Designing a minibinder against a bacterial RloB domain-containing protein

Target sequence: MASRQLRKTNRTVLIVVEGETEEAFVQHLKRLYYHRGMRLSISLKNAHGHGPQGVISKLKSAIRMADFEQRIAVLDADIALTAEEAKWLRGQRIATIVSTPAVEATLLAILGKPASDATEKCKSALQKCAPGDPTDSRYYEKYFPRATLDAAQARVQVLAALITAVTTE

Starting binder sequence: QKLRATIIFFSAEAEKLFEELINELAKKNGVTYEEMLRKVIEDADETYYYVEKELAKKGLSFLIFYSD

This is the structural model for those sequences.
Amino acid sequence: MASRQLRKTNRTVLIVVEGETEEAFVQHLKRLYYHRGMRLSISLKNAHGHGPQGVISKLKSAIRMADFEQRIAVLDADIALTAEEAKWLRGQRIATIVSTPAVEATLLAILGKPASDATEKCKSALQKCAPGDPTDSRYYEKYFPRATLDAAQARVQVLAALITAVTTE
Amino acid sequence: QKLRATIIFFSAEAEKLFEELINELAKKNGVTYEEMLRKVIEDADETYYYVEKELAKKGLSFLIFYSD
């Protein structure tokens, strides 16, 4: 033992996602990559829509109730942050992981499919190649198994960032 | 109290573009690279979100981790 440490608790990570699709996807990543033996405690919260303001409202509520060593907002780029929102996020040292234009583009990229710069076109394209309900955990078990995600990490940097967020002690 | 930050890049391309953007911003603002980098990772500065957005346009990402 090189030195004695007084810290006896896990690293605490807060992740706030914009909506149900992001929540289901991040939960799926947790199921595959995170395990309770890690020195890491993850709180995943869903803002239930309303763009960046919804995410900020959820962050404020969560931070008021507990301390977190790492704070992460998972956002879609299709709704821009205002200057006030950006300032608040930075002042609270909140890191962001941003899908462009939205999470459906990240999912398409994982599947090796082209994505559009329009959110609705990404949603339509995803339904064509991976039909089903992307808010349902079984959807991710079917279309995004571990092997598919492992193969995509080197080329889909948003995916690599999300996996890093749920596995870094 | 000492605060340490680690930046994780997911490719050499992401790291290169990040450094280029920080250098450009440092020159524009009349500060050193290290002063501008500090604003991105430690200060309440909107520069972080500018740099993140520019990388995201190219499918590139980074993640900042804070520690004691």

All structures and changes in binding described here are computed predictions, not measurements.

Step 1. Y49A is made in the parent sequence, meaning the best design so far. Binder Tyr49, in helix 3, packs against target Leu81, Ala86, Leu89, Arg90 and Thr96 and hydrogen-bonds to the Ile94 backbone. Is the predicted effect on affinity enhancing, neutral or detrimental? Result: Strongly detrimental. The binder can no longer be placed reliably on the target, and the mutation is dropped. A methyl group probably cannot fill the largely nonpolar patch that the ring covers.

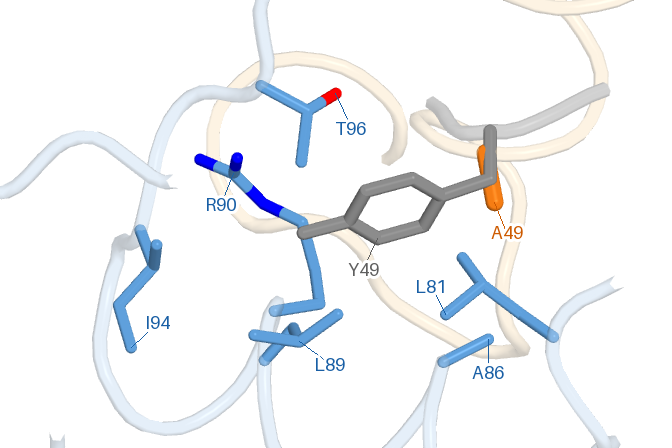
Y49A overlaid on the parent pose near target Leu81, Leu89 and Thr96, with the old side chain gray, the new one orange and target residues blue. These views use one predicted model apiece and draw its polar contacts as dashes; only those that persist from model to model count as bonds in the text.

Step 2. Y49S is paired with Y66D. Binder Tyr49 covers the patch just described. Tyr66, in strand 2, hydrogen-bonds to target Arg90, leans on Arg93, and makes backbone hydrogen bonds to Arg11 and Gln70. What does the pair do to predicted affinity? Result: Reduces it sharply, and neither mutation is kept. No dependable bound structure emerges. Losing the ring at 49 may be enough, given step 1, so the effect of Asp66 is unknown.

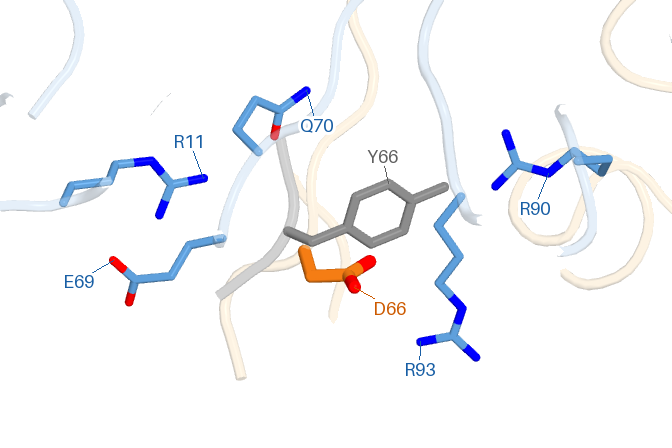
Y66D overlaid on the parent pose, with target Arg11, Gln70, Arg90 and Arg93.

Step 3. E52Q replaces a helix 3 glutamate of the binder that hydrogen-bonds to and rests against target Thr96. Does it damage predicted binding? Result: It doesn't; binding is about the same, and the parent sequence stays. Gln52 preserves those contacts and adds a hydrogen bond to the Thr96 backbone, while binder Leu63 loses touch with target Ala165. A neutral amide of similar length apparently serves as well as the charge.

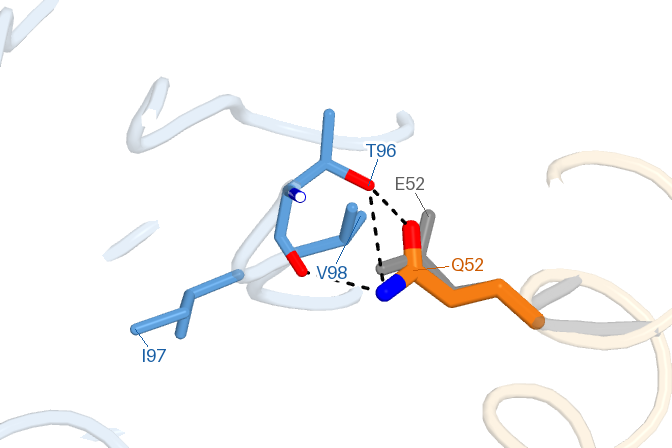
E52Q beside target Thr96, Ile97 and Val98.

Step 4. E52A trims the same binder glutamate, removing the group that hydrogen-bonds to target Thr96. How should the predicted effect be classified? Result: Neutral, so the mutation is not adopted. Ala52 only grazes Thr96. Binder Val40, Tyr48 and Ala56 gain contacts with target Arg90, Ala95 and Val98 respectively, while binder Phe10 and Leu63 each give up some contact. In this sequence, small rearrangements may offset the missing bond.

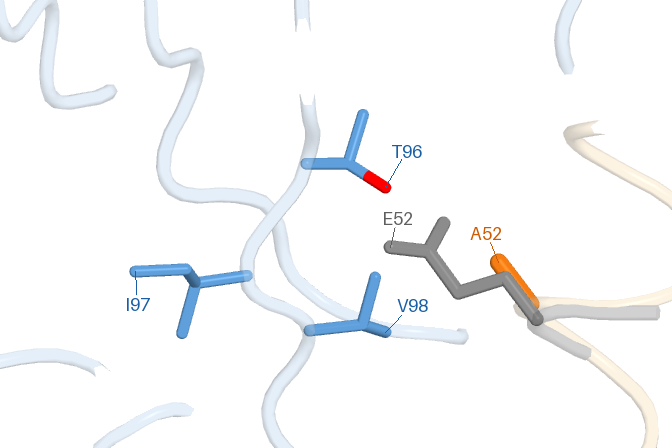
E52A beside target Thr96, Ile97 and Val98.

Step 5. S61L is combined with Y66S. Binder Ser61, in a loop, touches target Gln157 and makes a backbone hydrogen bond to it; Tyr66 reaches target Arg90 and Arg93 with its side chain. What happens to predicted affinity? Result: It falls steeply, and both mutations are discarded. Leu61 retains Gln157 and also meets Val158. Ser66 keeps the backbone bonds but loses Arg90 and Arg93, and binder Tyr49 slips from target Leu89 and Ile94. The missing ring at 66 is a plausible cause, though Leu61 may contribute.

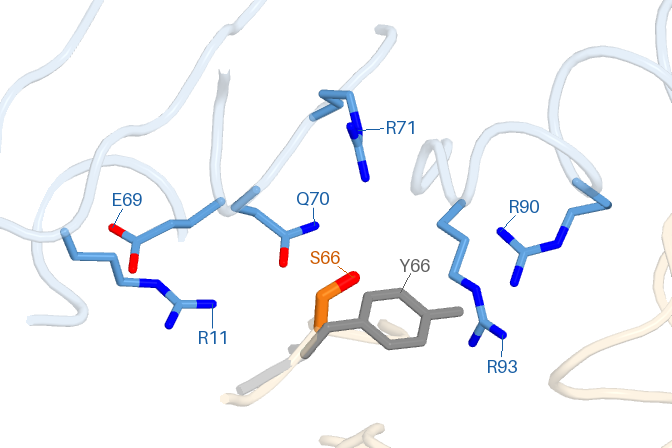
Y66S with target Arg11, Gln70, Arg90 and Arg93.

Step 6. A44Q lengthens a binder loop residue that just brushes target Arg90 and Gly91. Is binding expected to suffer? Result: It isn't; binding is essentially stable, and the parent sequence is unchanged. Gln44 finds no lasting partner on the target, which suggests that its amide is tolerated but has little to do.

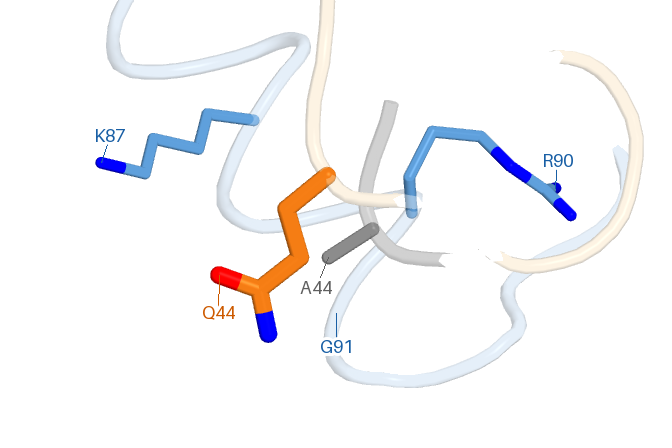
A44Q near target Lys87, Arg90 and Gly91.

Step 7. E46A is made together with F65N. Binder Glu46, in helix 3, lightly touches target Ala83 and Ala86; Phe65, in strand 2, packs against target Gln70, Thr164 and Thr168. Is the pair predicted to be enhancing, neutral or detrimental? Result: Enhancing, and this becomes the parent sequence. Ala46 still skims Ala86, while Asn65 exchanges the ring's packing for a hydrogen bond to target Arg11. Binder Tyr48 gains a hydrogen bond to Thr96, Tyr49 loses its bond to Ile94, and Asp68 comes close to the like-charged target Glu69. An amide may suit the polar surroundings of position 65, but the two mutations cannot be credited separately.

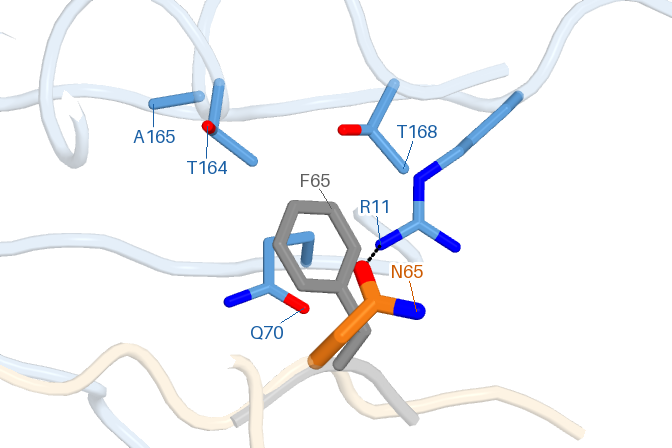
F65N with target Arg11, Gln70, Thr164 and Thr168.

Step 8. D43E adds a methylene to a binder aspartate in helix 2 that has only marginal contact with target Arg90. What does it do to predicted affinity? Result: Reduces it greatly, so Asp43 stays. The model no longer settles on a binding position. The contacts do not explain this; the short aspartate might support the binder's own local structure.

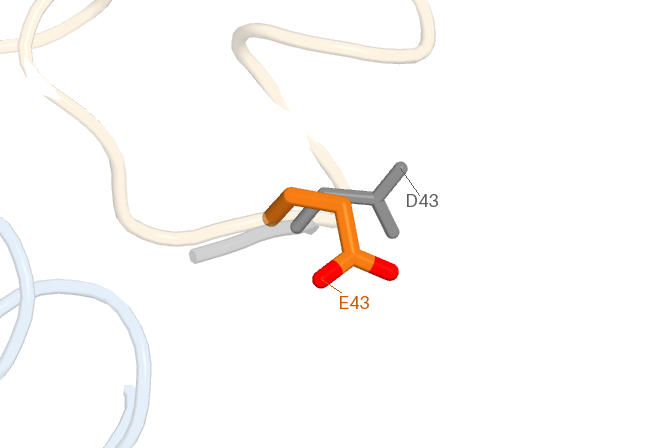
D43E, with no target residue near enough to be drawn.

Step 9. Y49F removes the hydroxyl from the binder ring lying against target Leu81, Ala86, Leu89, Arg90 and Thr96. Does this harm predicted binding? Result: It doesn't; binding improves, and Phe49 enters the parent sequence. It packs against the same residues, and binder Asp68 now rests against target Glu69. The hydroxyl had already lost its Ile94 partner in step 7, so removing it probably avoids burying an unpaired polar group while keeping the bulk that alanine and serine lack.

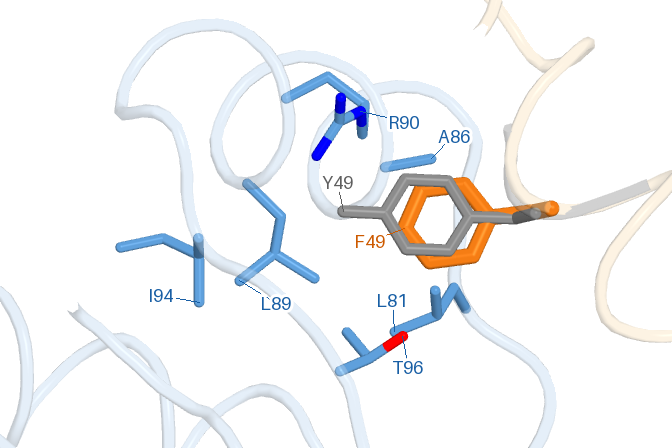
Y49F among target Leu81, Ala86, Leu89, Arg90 and Thr96.

Step 10. D68N alters the binder's C-terminal residue, which touches target Glu69 and makes a backbone hydrogen bond to it, putting like charges close together. Which class fits the predicted effect: enhancing, neutral or detrimental? Result: Enhancing, and Asn68 is carried forward. It keeps the existing contacts and adds a side-chain hydrogen bond to Glu69. The likely benefit is that a repelling carboxylate becomes a hydrogen-bond donor of nearly the same shape.

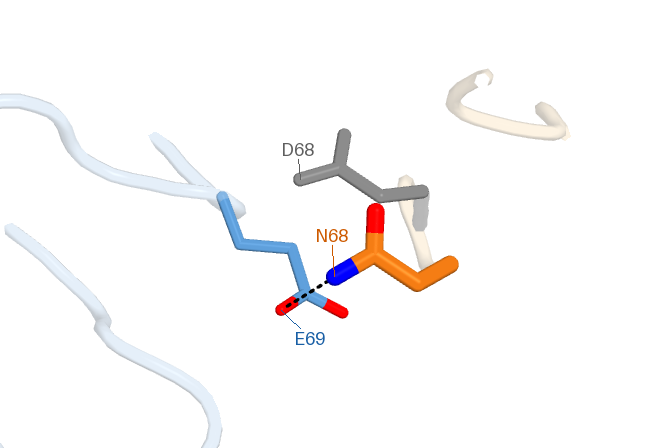
D68N next to target Glu69.

Step 11. F10L changes a binder loop residue whose ring lies along a target helix, on Gln157, Ala160, Ala161 and Thr164. How does predicted affinity respond? Result: It drops sharply, and Phe10 is retained. The variant yields no trustworthy complex. Being hydrophobic seems insufficient here: the small target alanines probably leave a shallow surface that a broad, flat ring covers better than a branched chain.

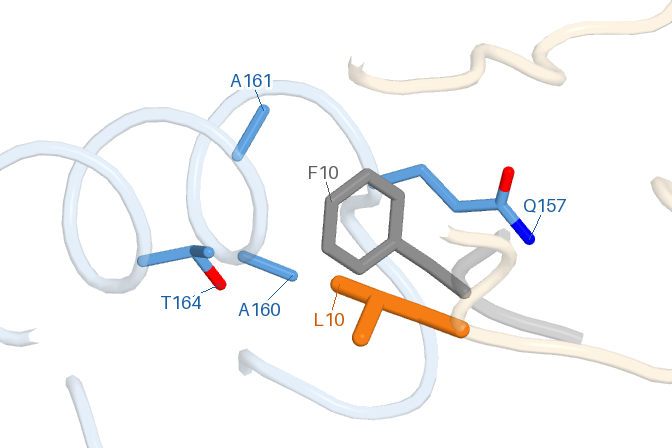
F10L overlaid on the parent pose, with target Gln157, Ala160, Ala161 and Thr164.

Step 12. A44Q returns, this time with N65Y. Binder Ala44 grazes target Arg90, and Asn65 hydrogen-bonds to target Arg11. Is the pair predicted to damage binding? Result: It is; binding suffers, and the pair is set aside. Gln44 again has no stable contact. Tyr65 gives up Arg11 to rest on Thr168, and binder Tyr48 loses its packing on Thr96. Since A44Q was neutral in an earlier parent sequence, position 65 is the likelier cause, consistent with a preference for a small polar group over a ring.

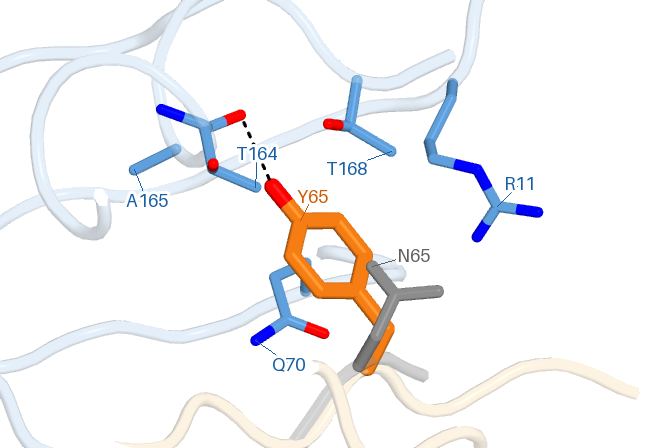
N65Y with target Arg11, Gln70, Thr164 and Thr168.

Step 13. F49L is paired with L63H. Binder Phe49 occupies the patch around target Leu81 and Leu89, while Leu63, in strand 2, packs on target Ile97 and Thr164. Is the computed effect enhancing, neutral or detrimental? Result: Strongly detrimental; neither mutation is kept. The bound arrangement becomes uncertain. Leucine may underfill the ring's site, and histidine may be too polar beside Ile97; either or both could be responsible.

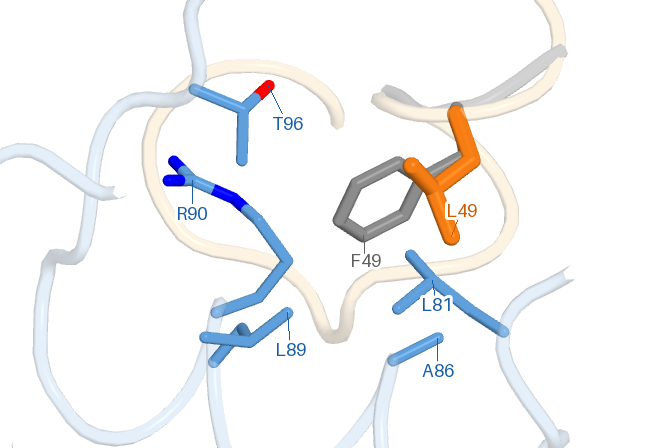
F49L overlaid on the parent pose, with target Leu81, Ala86, Leu89, Arg90 and Thr96.

Step 14. S11T is combined with A44M. Binder Ser11, in the loop beside Phe10, hydrogen-bonds to target Gln157, and Ala44 is at the fringe of target Arg90. What do they do to predicted affinity? Result: Reduce it greatly, leaving the parent sequence as it is. No convincing complex is obtained. Threonine's extra methyl could crowd the Gln157 contact, or methionine could disturb its own loop. The tolerance of glutamine at 44 argues against length alone being the problem.

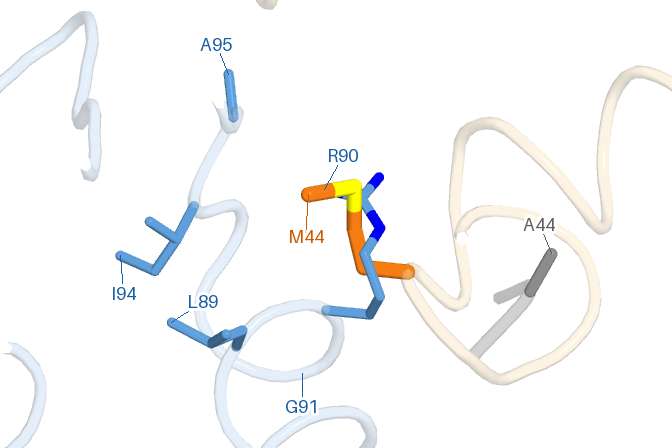
A44M overlaid on the parent pose, near target Leu89, Arg90, Gly91 and Ile94.

Step 15. D45N neutralizes a binder aspartate in helix 3 that makes only faint contact with target Arg90. Does modelled binding suffer? Result: It does, severely, and Asp45 stays. The binder has no well-defined position on the target. So light a contact does not account for this, though the charge might attract Arg90 from a distance or stabilize the start of the helix.

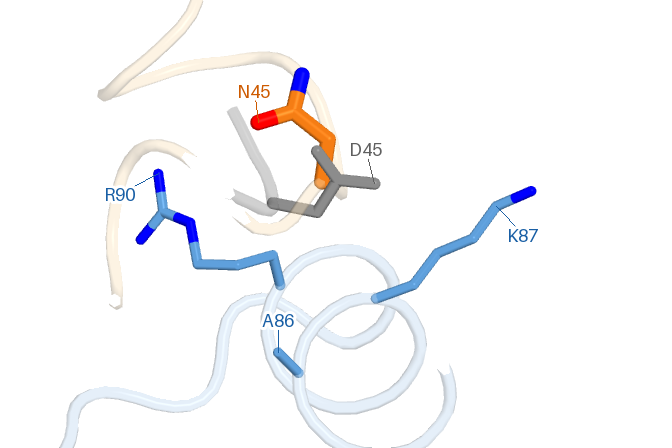
D45N near target Ala86, Lys87 and Arg90.

Step 16. E52A is tried in the current parent sequence, where binder Glu52 hydrogen-bonds to target Thr96 and packs on Val98. How should its predicted effect be classified here? Result: Detrimental, so Glu52 remains. Ala52 scarcely reaches Thr96, and binder Phe49 loses its packing on target Arg90, although binder Tyr48, Lys53 and Ala56 pick up other contacts. The same mutation was neutral in step 4, so the value of this side chain appears to depend on the surrounding sequence.

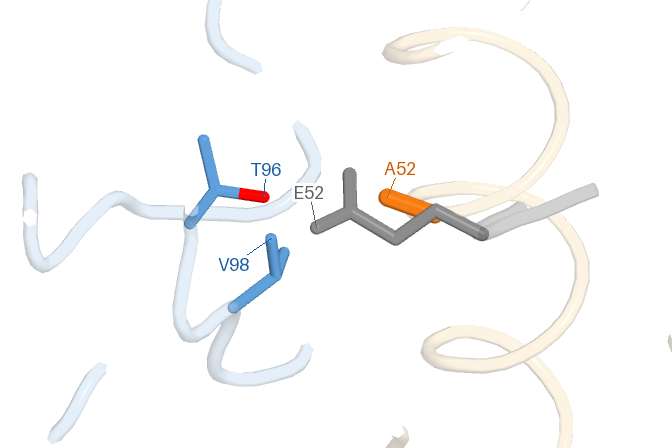
E52A beside target Thr96 and Val98.

Step 17. F10E puts a carboxylate in place of the binder ring that covers target Gln157, Ala160, Ala161 and Thr164. What becomes of predicted affinity? Result: It falls steeply, and the mutation is rejected. A reliable complex is not found. As with leucine, the flat ring is gone, and glutamate probably adds the cost of pressing a charge against nonpolar alanines.

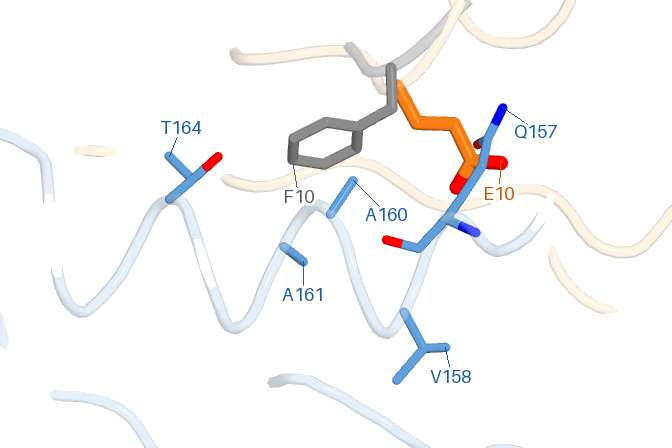
F10E overlaid on the parent pose, with target Gln157, Ala160, Ala161 and Thr164.

Step 18. E52P places proline in the binder's helix 3, where Glu52 contacts target Thr96 and Val98. Is this expected to damage binding? Result: It is; binding suffers greatly, and the parent sequence stands. The model cannot position the binder with any certainty. Alanine was far milder, which points to the backbone: proline lacks the amide hydrogen a helix needs and may distort the segment carrying Tyr48 and Phe49.

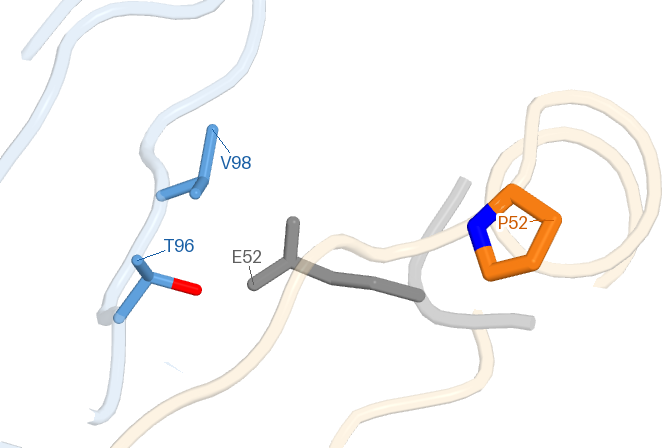
E52P overlaid on the parent pose, with target Thr96 and Val98.

The best design overall is the one from step 10, carrying E46A, Y49F, F65N and D68N. Its modelled interface is confident, and it is predicted to bind far better than the starting binder.

Final binder sequence: QKLRATIIFFSAEAEKLFEELINELAKKNGVTYEEMLRKVIEDADATYFYVEKELAKKGLSFLINYSN

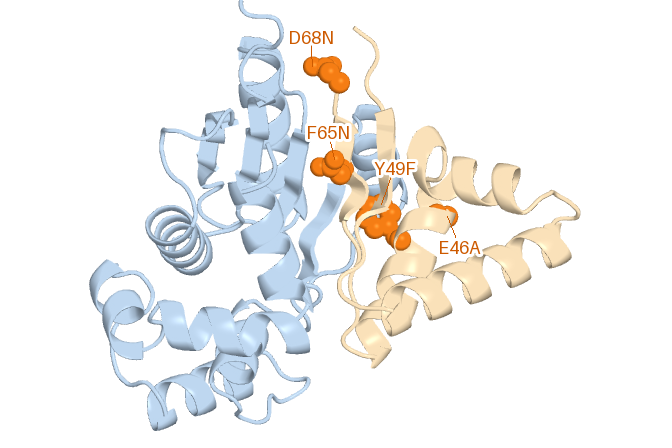
The whole final complex, with the target pale blue, the binder pale orange and side chains that differ from the start as orange spheres.

The predictions favor a binder with aromatic anchors at positions 49 and 10. Phenylalanine does best at 49, against target Leu81, Ala86 and Leu89, and at 10, over target Ala160 and Ala161. Tyr66, against target Arg90 and Arg93, also looks worth keeping, as do Leu63 on Ile97 and Ser11 and Ser61 at Gln157, although these binder residues were changed only in pairs.

Along the binder's C-terminal strand and tail, whose backbone bonds to target Arg11, Gln70 and Glu69, the predictions favor small neutral amides: asparagine at 68 facing Glu69 and, less certainly, at 65 facing Arg11. At target Thr96 they favor retaining the hydrogen bonds from binder Tyr48 and Glu52; glutamine at 52 did equally well in the starting sequence.

They weigh against small or nonaromatic residues at the anchors, a negative side chain beside target Glu69, and proline within helix 3. Binder Asp43 and Asp45 are best left alone: they hardly touch the target, yet even conservative mutations there sharply reduce predicted binding.